Mutating a minibinder against a RelE family toxin

Our target is a type II toxin-antitoxin system RelE family toxin from Corynebacterium sp.

Here is the target's sequence: MKRYEVELTREARKDLKGLEGSQRNMVLKALVKLQSEPLERGFRLGRRQGGDLTGLFKLVVGNRTIRVIYEVNEDNRITIVWVIAQRSNDECYELAYSRIPAIGSSEHRDRIRSLLDNAFGRSSGD

And here is the minibinder we start from: SARIPTSDDLGISFDELLELLLRFDRYLPPDEEPSVEKVSEFLRKVGVDDFTEERIELFVELYRDITN

Here is the predicted structure of the unmutated complex.
């Protein structure tokens, strides 16, 4: 059942554009799958040395060479992709720490609101 | 012999391709195979009217590869 939209942050779109063709296509396949059962497909992250990733998920693709870090907004039924990295777990987590406001913070809420506005705002044909 | 189509082959930006793929996947019933007819129907619904038949065929090929 396809019940979630998938929205990439500006940073994640740049990540995806930087991948080579075959790897990009593997990530596109993963993004399509995150439109269904995003809470079940990825590994739930938590507190770590260096930061707190609670509320985020990791999906590994491309023969375990590419990590996708995402969160799920169940109220609006949107999967939000923050990081797409051809990097090790630790490097990917460092990107997540730098890009993602603390979940529950006002900054995080503002970023999500902006992403929702962009997702439903005027982007074509008008 | 046939390579996987790209956004350049379809004459659109990568951002546009990403959006269309995600939206088409939500549009296509889960038990239905993708087809030129279904993609054409979808593109009309979302207001994209400048795809040639060749580009529609390429979109079908790309979608099949991604969802296979």
């Amino acid at each position: 059942m396809k019940r979630y939209e998938v929205e990439l942050t500006r940073e994640a779109r740049k990540d995806l554009k930087g991948l080579e063709g075959s790897q990009r296509n593997m990530v596109l396949k993963a993004l399509v799958k995150l439109q269904s059962e995003p809470l079940e497909r990825g590994f739930r992250l938590g507190r770590r040395q260096g930061g707190d990733l609670t509320g985020l998920f990791k999906l590994v693709v491309g023969n375990r060479t590419i990590r996708v870090i995402y969160e799920v907004n169940e109220d609006n039924r949107i999967t939000i992709v923050w990081v797409i990295a051809q990097r090790s777990n630790d490097e990917c987590y460092e990107l997540a720490y730098s890009r993602i406001p603390a979940i529950g913070s006002s900054e995080h809420r503002d970023r999500i609101r902006s992403l929702l506005d962009n997702a439903f705002g005027r982007s074509s044909g008008d | 012999s046939a390579r996987i189509p790209t956004s350049d082959d379809l004459g659109i930006s990568f951002d546009e391709l990403l959006e269309l793929l995600l939206r088409f996947d939500r549009y296509l019933p889960p038990d239905e195979e993708p087809s030129v007819e279904k993609v054409s129907e979808f593109l009309r619904k979302v207001g994209v009217d400048d795809f040639t038949e060749e580009r529609i065929e390429l979109f079908v090929e790309l979608y099949r590869d991604i969802t296979n």

Every structure here is computed, as is every verdict on whether a mutation strengthens, weakens or preserves binding; nothing is measured.

Round one is L21M, in the binder's first helix, where the leucine only grazes the target's L28. Per the run, L21M appears to boost predicted binding greatly, and it gives us a new incumbent. Curiously, the methionine makes no steady contact with the target. The changes are elsewhere: binder L17 and L18 now rest against target L28 and L31 respectively, and binder P5 gains a backbone hydrogen bond to target N25. Meanwhile binder D15 loses its salt bridge to target R13, and L18 leaves target L8. The benefit may be indirect, through how the helix settles.

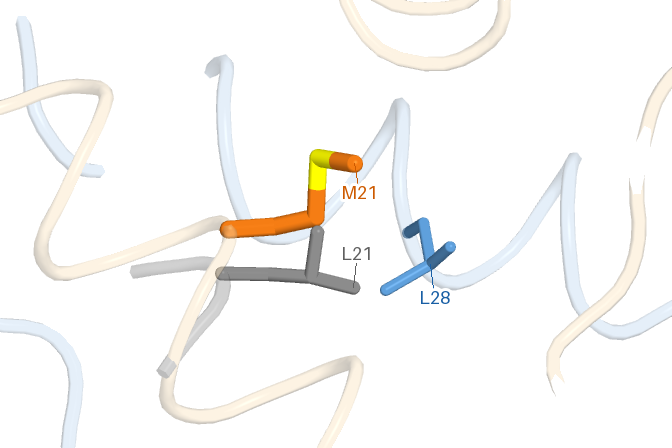
L21M beside target L28, with the old side chain in gray, the new one in orange and the target's residues in blue. Only one of the repeated predictions is pictured each time, with dashes for its possible hydrogen bonds; the discussion ignores those that don't recur across predictions.

Round two is D65F, in the binder's third helix, where the aspartate has no lasting contact with the target. With D65F, predicted binding holds steady, and the incumbent stays. The phenylalanine does reach the target's M26, so a new hydrophobic contact need not bring a gain.

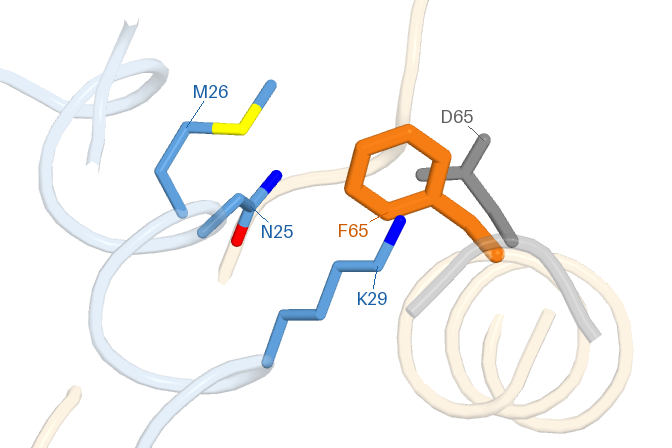
D65F, shown with target N25, M26 and K29.

Round three is F14M, in the first helix. The phenylalanine lies against the target's L16, R24 and L28. The binder with F14M is a weaker predicted hit than the incumbent, so we leave it behind. Methionine keeps L16 and R24 but loses L28, and the contacts of binder P5, D15 and L18 slip back toward their starting arrangement. A flexible chain probably fills this spot less well than a broad, rigid ring.

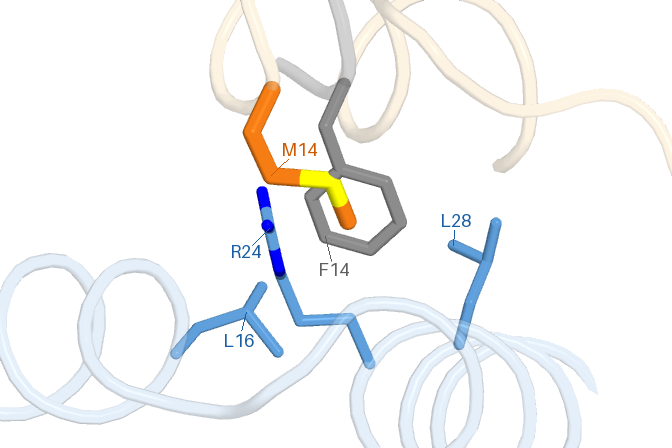
F14M, shown with target L16, R24 and L28.

Round four tries F14N, replacing that same ring against target L16, R24 and L28. Per the run, F14N appears to compromise predicted binding severely. The model cannot place the binder with confidence, so we have no new contacts to read. Asparagine is small and polar, presumably a poor cover for the target's leucines.

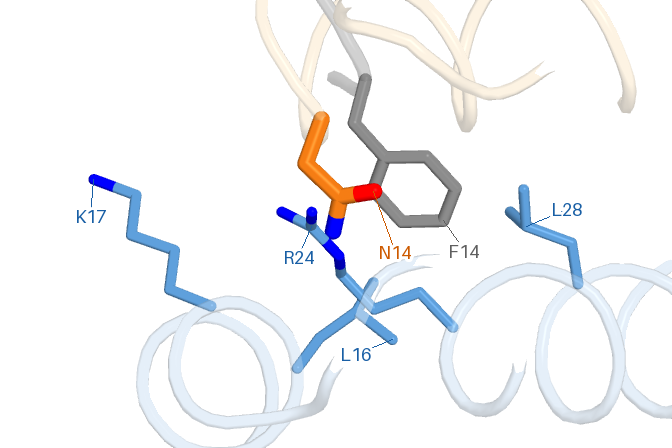
F14N, shown with target L16, K17, R24 and L28.

Round five is R26E, further along the first helix. The arginine leans on the target's E5 and Q35 and hydrogen-bonds to Q35. With R26E, predicted binding weakens sharply, and again no trustworthy arrangement emerges. Charge is a likely reason: we have put a negative side chain where a positive one faced the target's glutamate. Losing arginine's reach and its hydrogen bond may add to the cost.

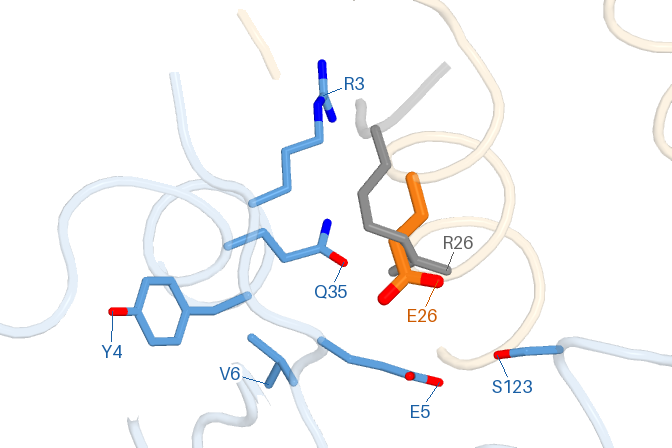
R26E, shown with nearby target residues including R3, E5 and Q35.

Round six is L18V, also in the first helix, where the leucine sits against target L28 and L31. The binder with L18V is a stronger predicted hit and becomes the incumbent, so we now carry L21M+L18V. Valine keeps L28 and trades L31 for target L16, while binder D15 comes to rest against target K17. Perhaps the shorter side chain, still hydrophobic, lets the helix seat more snugly among the target's leucines.

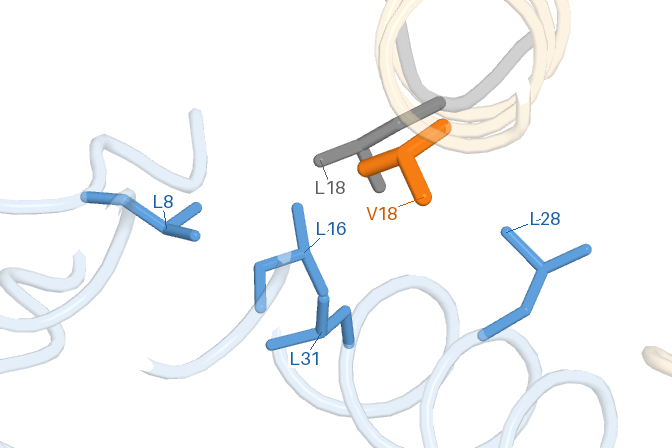
L18V, shown with target L8, L16, L28 and L31.

Round seven is M21L, which restores the original leucine with V18 now in place. In the incumbent, M21 has come to lie against target L28. Per the run, M21L appears to cost a great deal of predicted binding, so methionine stays. Leucine only brushes L28, binder F14 and L17 both lose their hold on that residue, and binder D15 no longer rests against target K17. We can infer that the unbranched methionine helps its neighbors gather around L28, which would also fit round one.

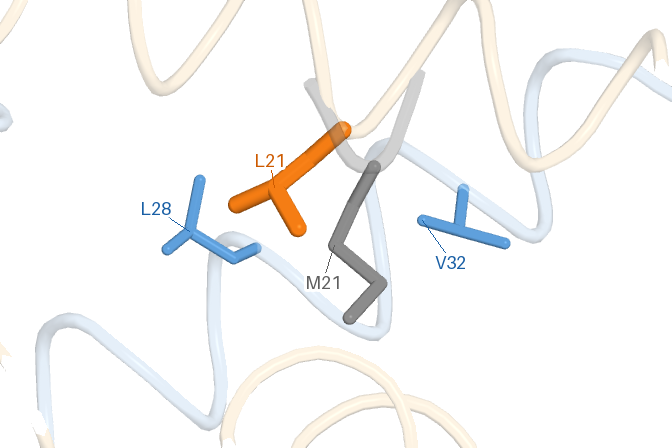
M21L, shown with target L28 and V32.

Round eight is I66H, in the third helix, where the isoleucine nestles against the target's L28 and K29. With I66H, predicted binding falls steeply, and the complex can no longer be modelled reliably. Remember that a lysine has a greasy stem beneath its charged tip. That stem and the leucine plausibly suit an aliphatic partner much better than a polar ring.

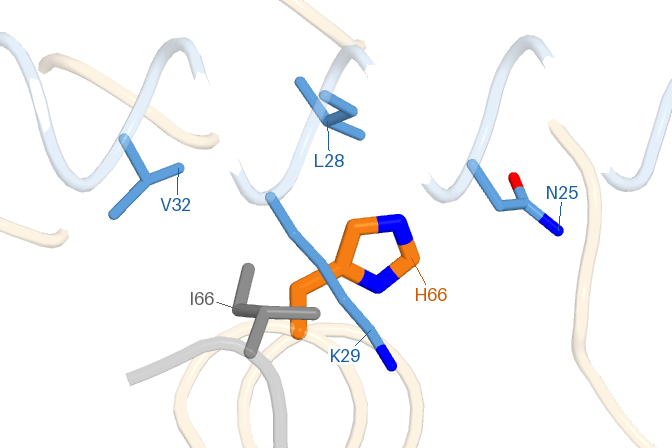
I66H, shown with target N25, L28, K29 and V32.

Round nine returns to D65F, on the current incumbent, whose aspartate just skims target K29. The binder with D65F is a comparable predicted hit, and we do not adopt it. This time the ring only skims target N25 and K29, and binder D15 stops resting against target K17. With two backgrounds giving the same answer, position 65 looks peripheral.

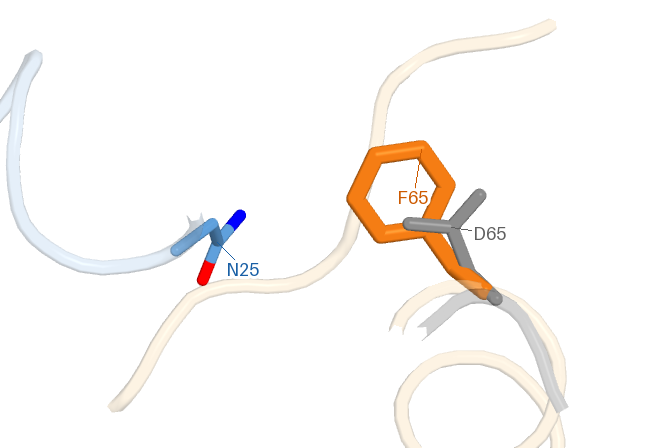
D65F, shown with target N25.

Round ten revisits F14M, now alongside V18, with the phenylalanine still against target L16, R24 and L28. Per the run, F14M appears to compromise predicted binding, and we keep the ring. Methionine again misses L28. In addition, binder V18 loses both target L16 and L28, and binder D15 eases off target K17. The ring seems to support its neighbors' contacts as well as making its own.

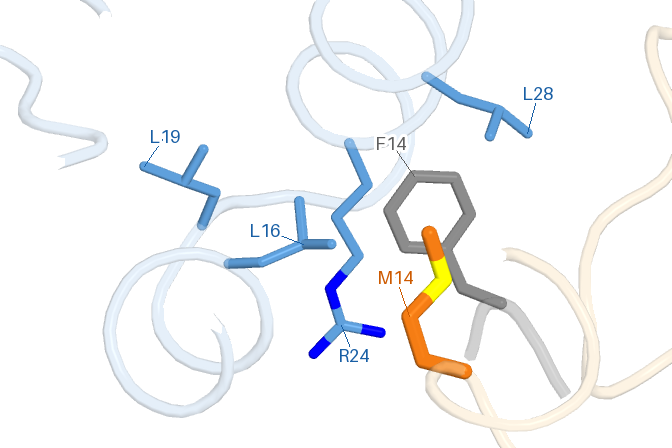
F14M, shown with target L16, L19, R24 and L28.

Round eleven is P30E, in the loop after the binder's first helix. The proline makes only glancing contact with target M1 and R3. With P30E, predicted binding is about unchanged, and so the incumbent stands. The glutamate lies against M1 and hydrogen-bonds to its backbone. A bond to the very end of a chain, probably mobile and exposed to water, may simply be worth little.

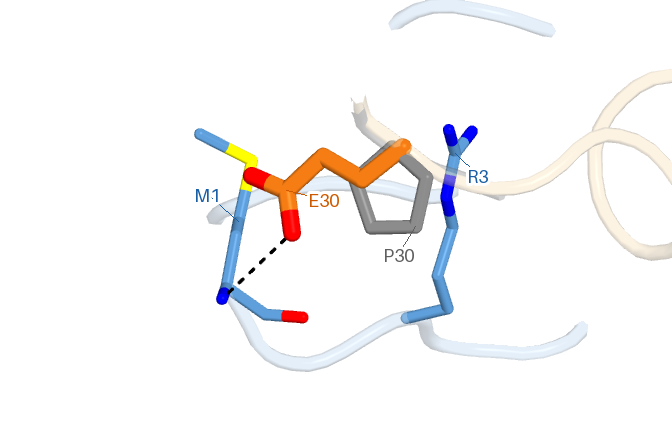
P30E, shown with target M1 and R3.

Round twelve is L62N, in the third helix, where the leucine lightly brushes target N25 and L28. The binder with L62N is a far weaker predicted hit than the incumbent. Asparagine holds no steady contact with the target; over in the first helix, V18 loses target L16 and D15 stops leaning on target K17. The old leucine's faint contacts hardly explain so large a drop. It may help hold the binder's own helices in position.

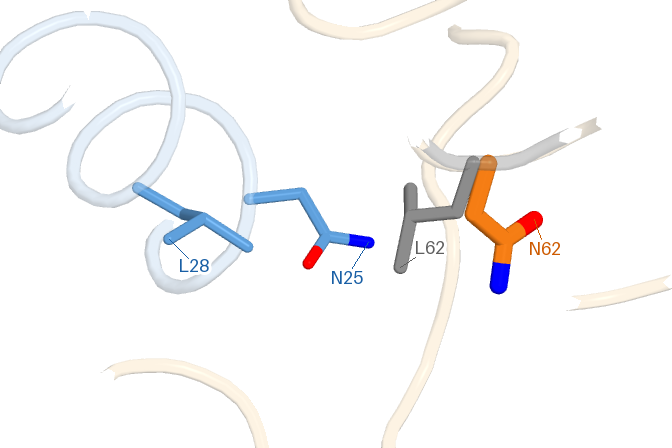
L62N, shown with target N25 and L28.

Round thirteen is I66A, shortening the side chain that meets target L28 and K29. Per the run, I66A appears to weaken predicted binding, though less drastically than histidine does. Alanine loses L28 and only grazes target K29 and K33, and binder D15 gives up its salt bridge to target K17. Being nonpolar is apparently not enough here without the bulk to reach the leucine.

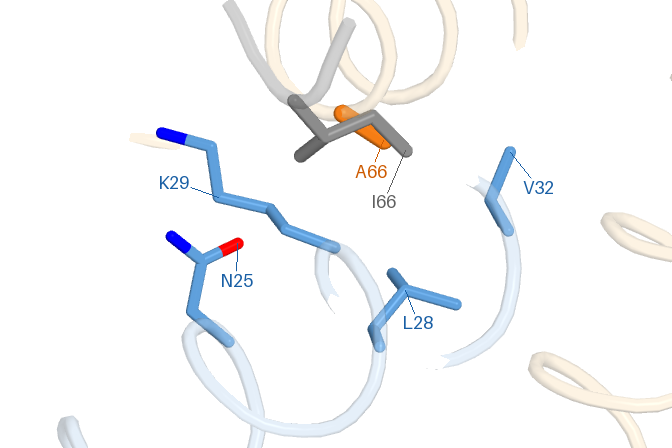
I66A, shown with target N25, L28, K29 and V32.

Round fourteen is I66L, changing the branching of that isoleucine against target L28 and K29. With I66L, predicted binding holds steady, and the incumbent keeps its isoleucine. Leucine makes the same contacts, which suggests that size and hydrophobicity matter more here than exact shape.

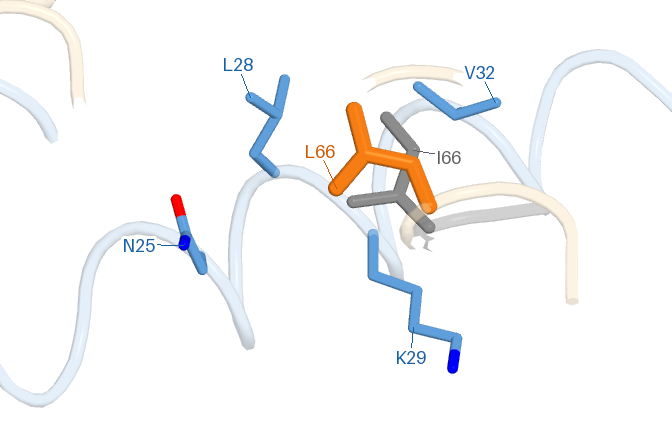
I66L, shown with target N25, L28, K29 and V32.

Round fifteen is F14D, putting an acid in place of the ring that touches target L16, R24 and L28. The binder with F14D is a much weaker predicted hit than the incumbent. The aspartate stays against R24 and forms a salt bridge with it, but it loses both leucines. Binder P30 picks up target M1, while binder D15 no longer leans on target K17. Evidently an exposed charge pair does not repay the lost hydrophobic contact.

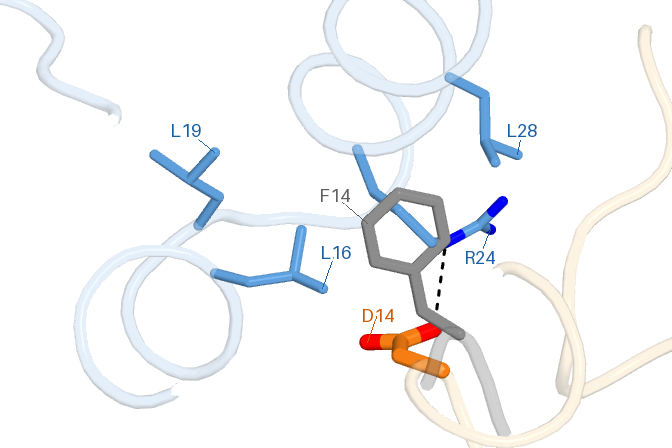
F14D, shown with target L16, L19, R24 and L28.

Round sixteen is P30Q, at the loop proline that just brushes target M1 and R3. Per the run, P30Q appears to be neutral for predicted binding, and it is not carried forward. Glutamine settles against M1. Since proline, glutamate and glutamine all fare alike, this position seems tolerant.

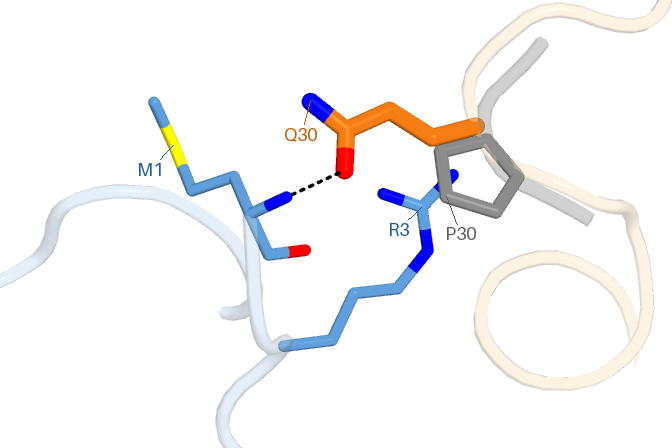
P30Q, shown with target M1 and R3.

Round seventeen is I66Q, again at the isoleucine facing target L28 and K29. With I66Q, predicted binding weakens drastically, and the model finds no dependable placement for the binder. Glutamine has the length that alanine lacks, yet it fares worse. As with histidine, the likely trouble is a polar group pressed toward a hydrophobic surface.

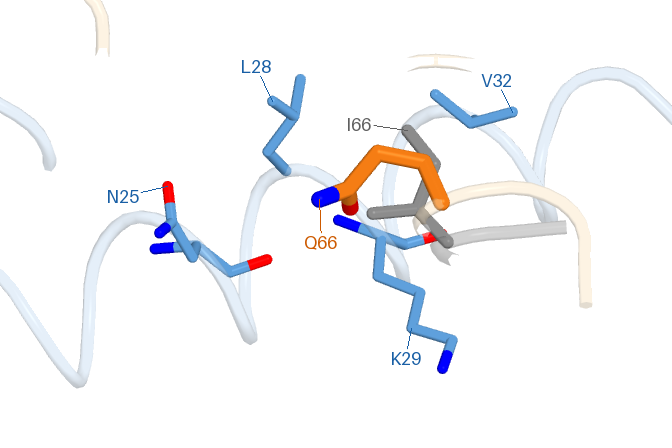
I66Q, shown with target N25, L28, K29 and V32.

Round eighteen is F14E, offering a longer acid in place of the phenylalanine against target L16, R24 and L28. The binder with F14E is a far weaker predicted hit, and the incumbent remains. Like aspartate, glutamate touches R24 and forms a salt bridge with it while losing the leucines. Binder V18 also loses target L16, and binder D15 loosens against target K17. The extra reach does not appear to make up for the missing ring.

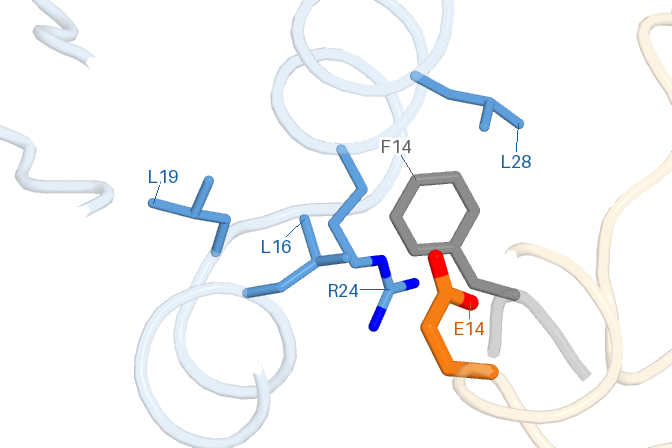
F14E, shown with target L16, L19, R24 and L28.

That leaves L21M+L18V as the best design overall, with a confidently modelled interface and far better predicted binding than our starting point.

Here is its sequence: SARIPTSDDLGISFDELVELMLRFDRYLPPDEEPSVEKVSEFLRKVGVDDFTEERIELFVELYRDITN

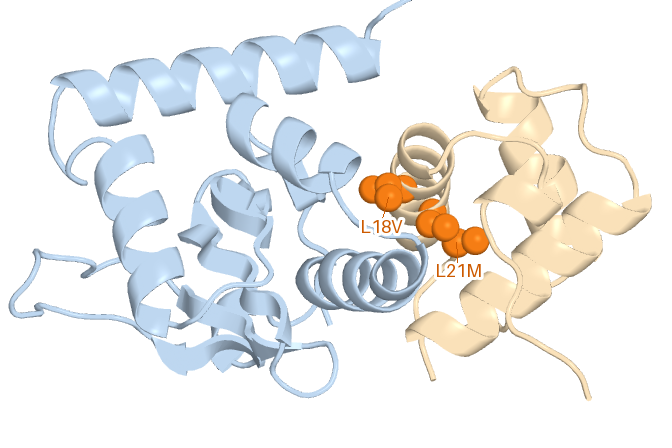
The whole final complex, with the target in pale blue, the binder in pale orange and the side chains that differ from the start as orange spheres.

So what does this target want? The predictions favor a hydrophobic cluster around the target's L28, supplied by binder F14, L17, V18 and M21 from the first helix and I66 from the third. At 14 they favor phenylalanine, spanning target L16, R24 and L28, over every replacement tried. At 18 they prefer the compact valine to leucine, and at 21 the flexible methionine to leucine. At 66 they favor a bulky aliphatic side chain, either isoleucine or leucine. Leucine is also worth keeping at 62, despite its slight contact with the target.

Beyond that cluster, the predictions favor keeping binder R26 against target E5 and Q35. Binder L22 rests on target V6, L31, V32 and Q35, binder D25 hydrogen-bonds to target R3 and Q35, and binder D15 pairs with target K17. These belong to the modelled interface, but they are never mutated, so their preferences remain untested. Binder positions 30 and 65 accept the substitutions tried without a predicted gain.

Finally, the predictions argue against polar side chains at binder positions 14, 62 and 66, against shrinking 66 to alanine, and against reversing the charge at 26. Above all, they favor keeping the target's leucines covered, even when a salt bridge is on offer in exchange.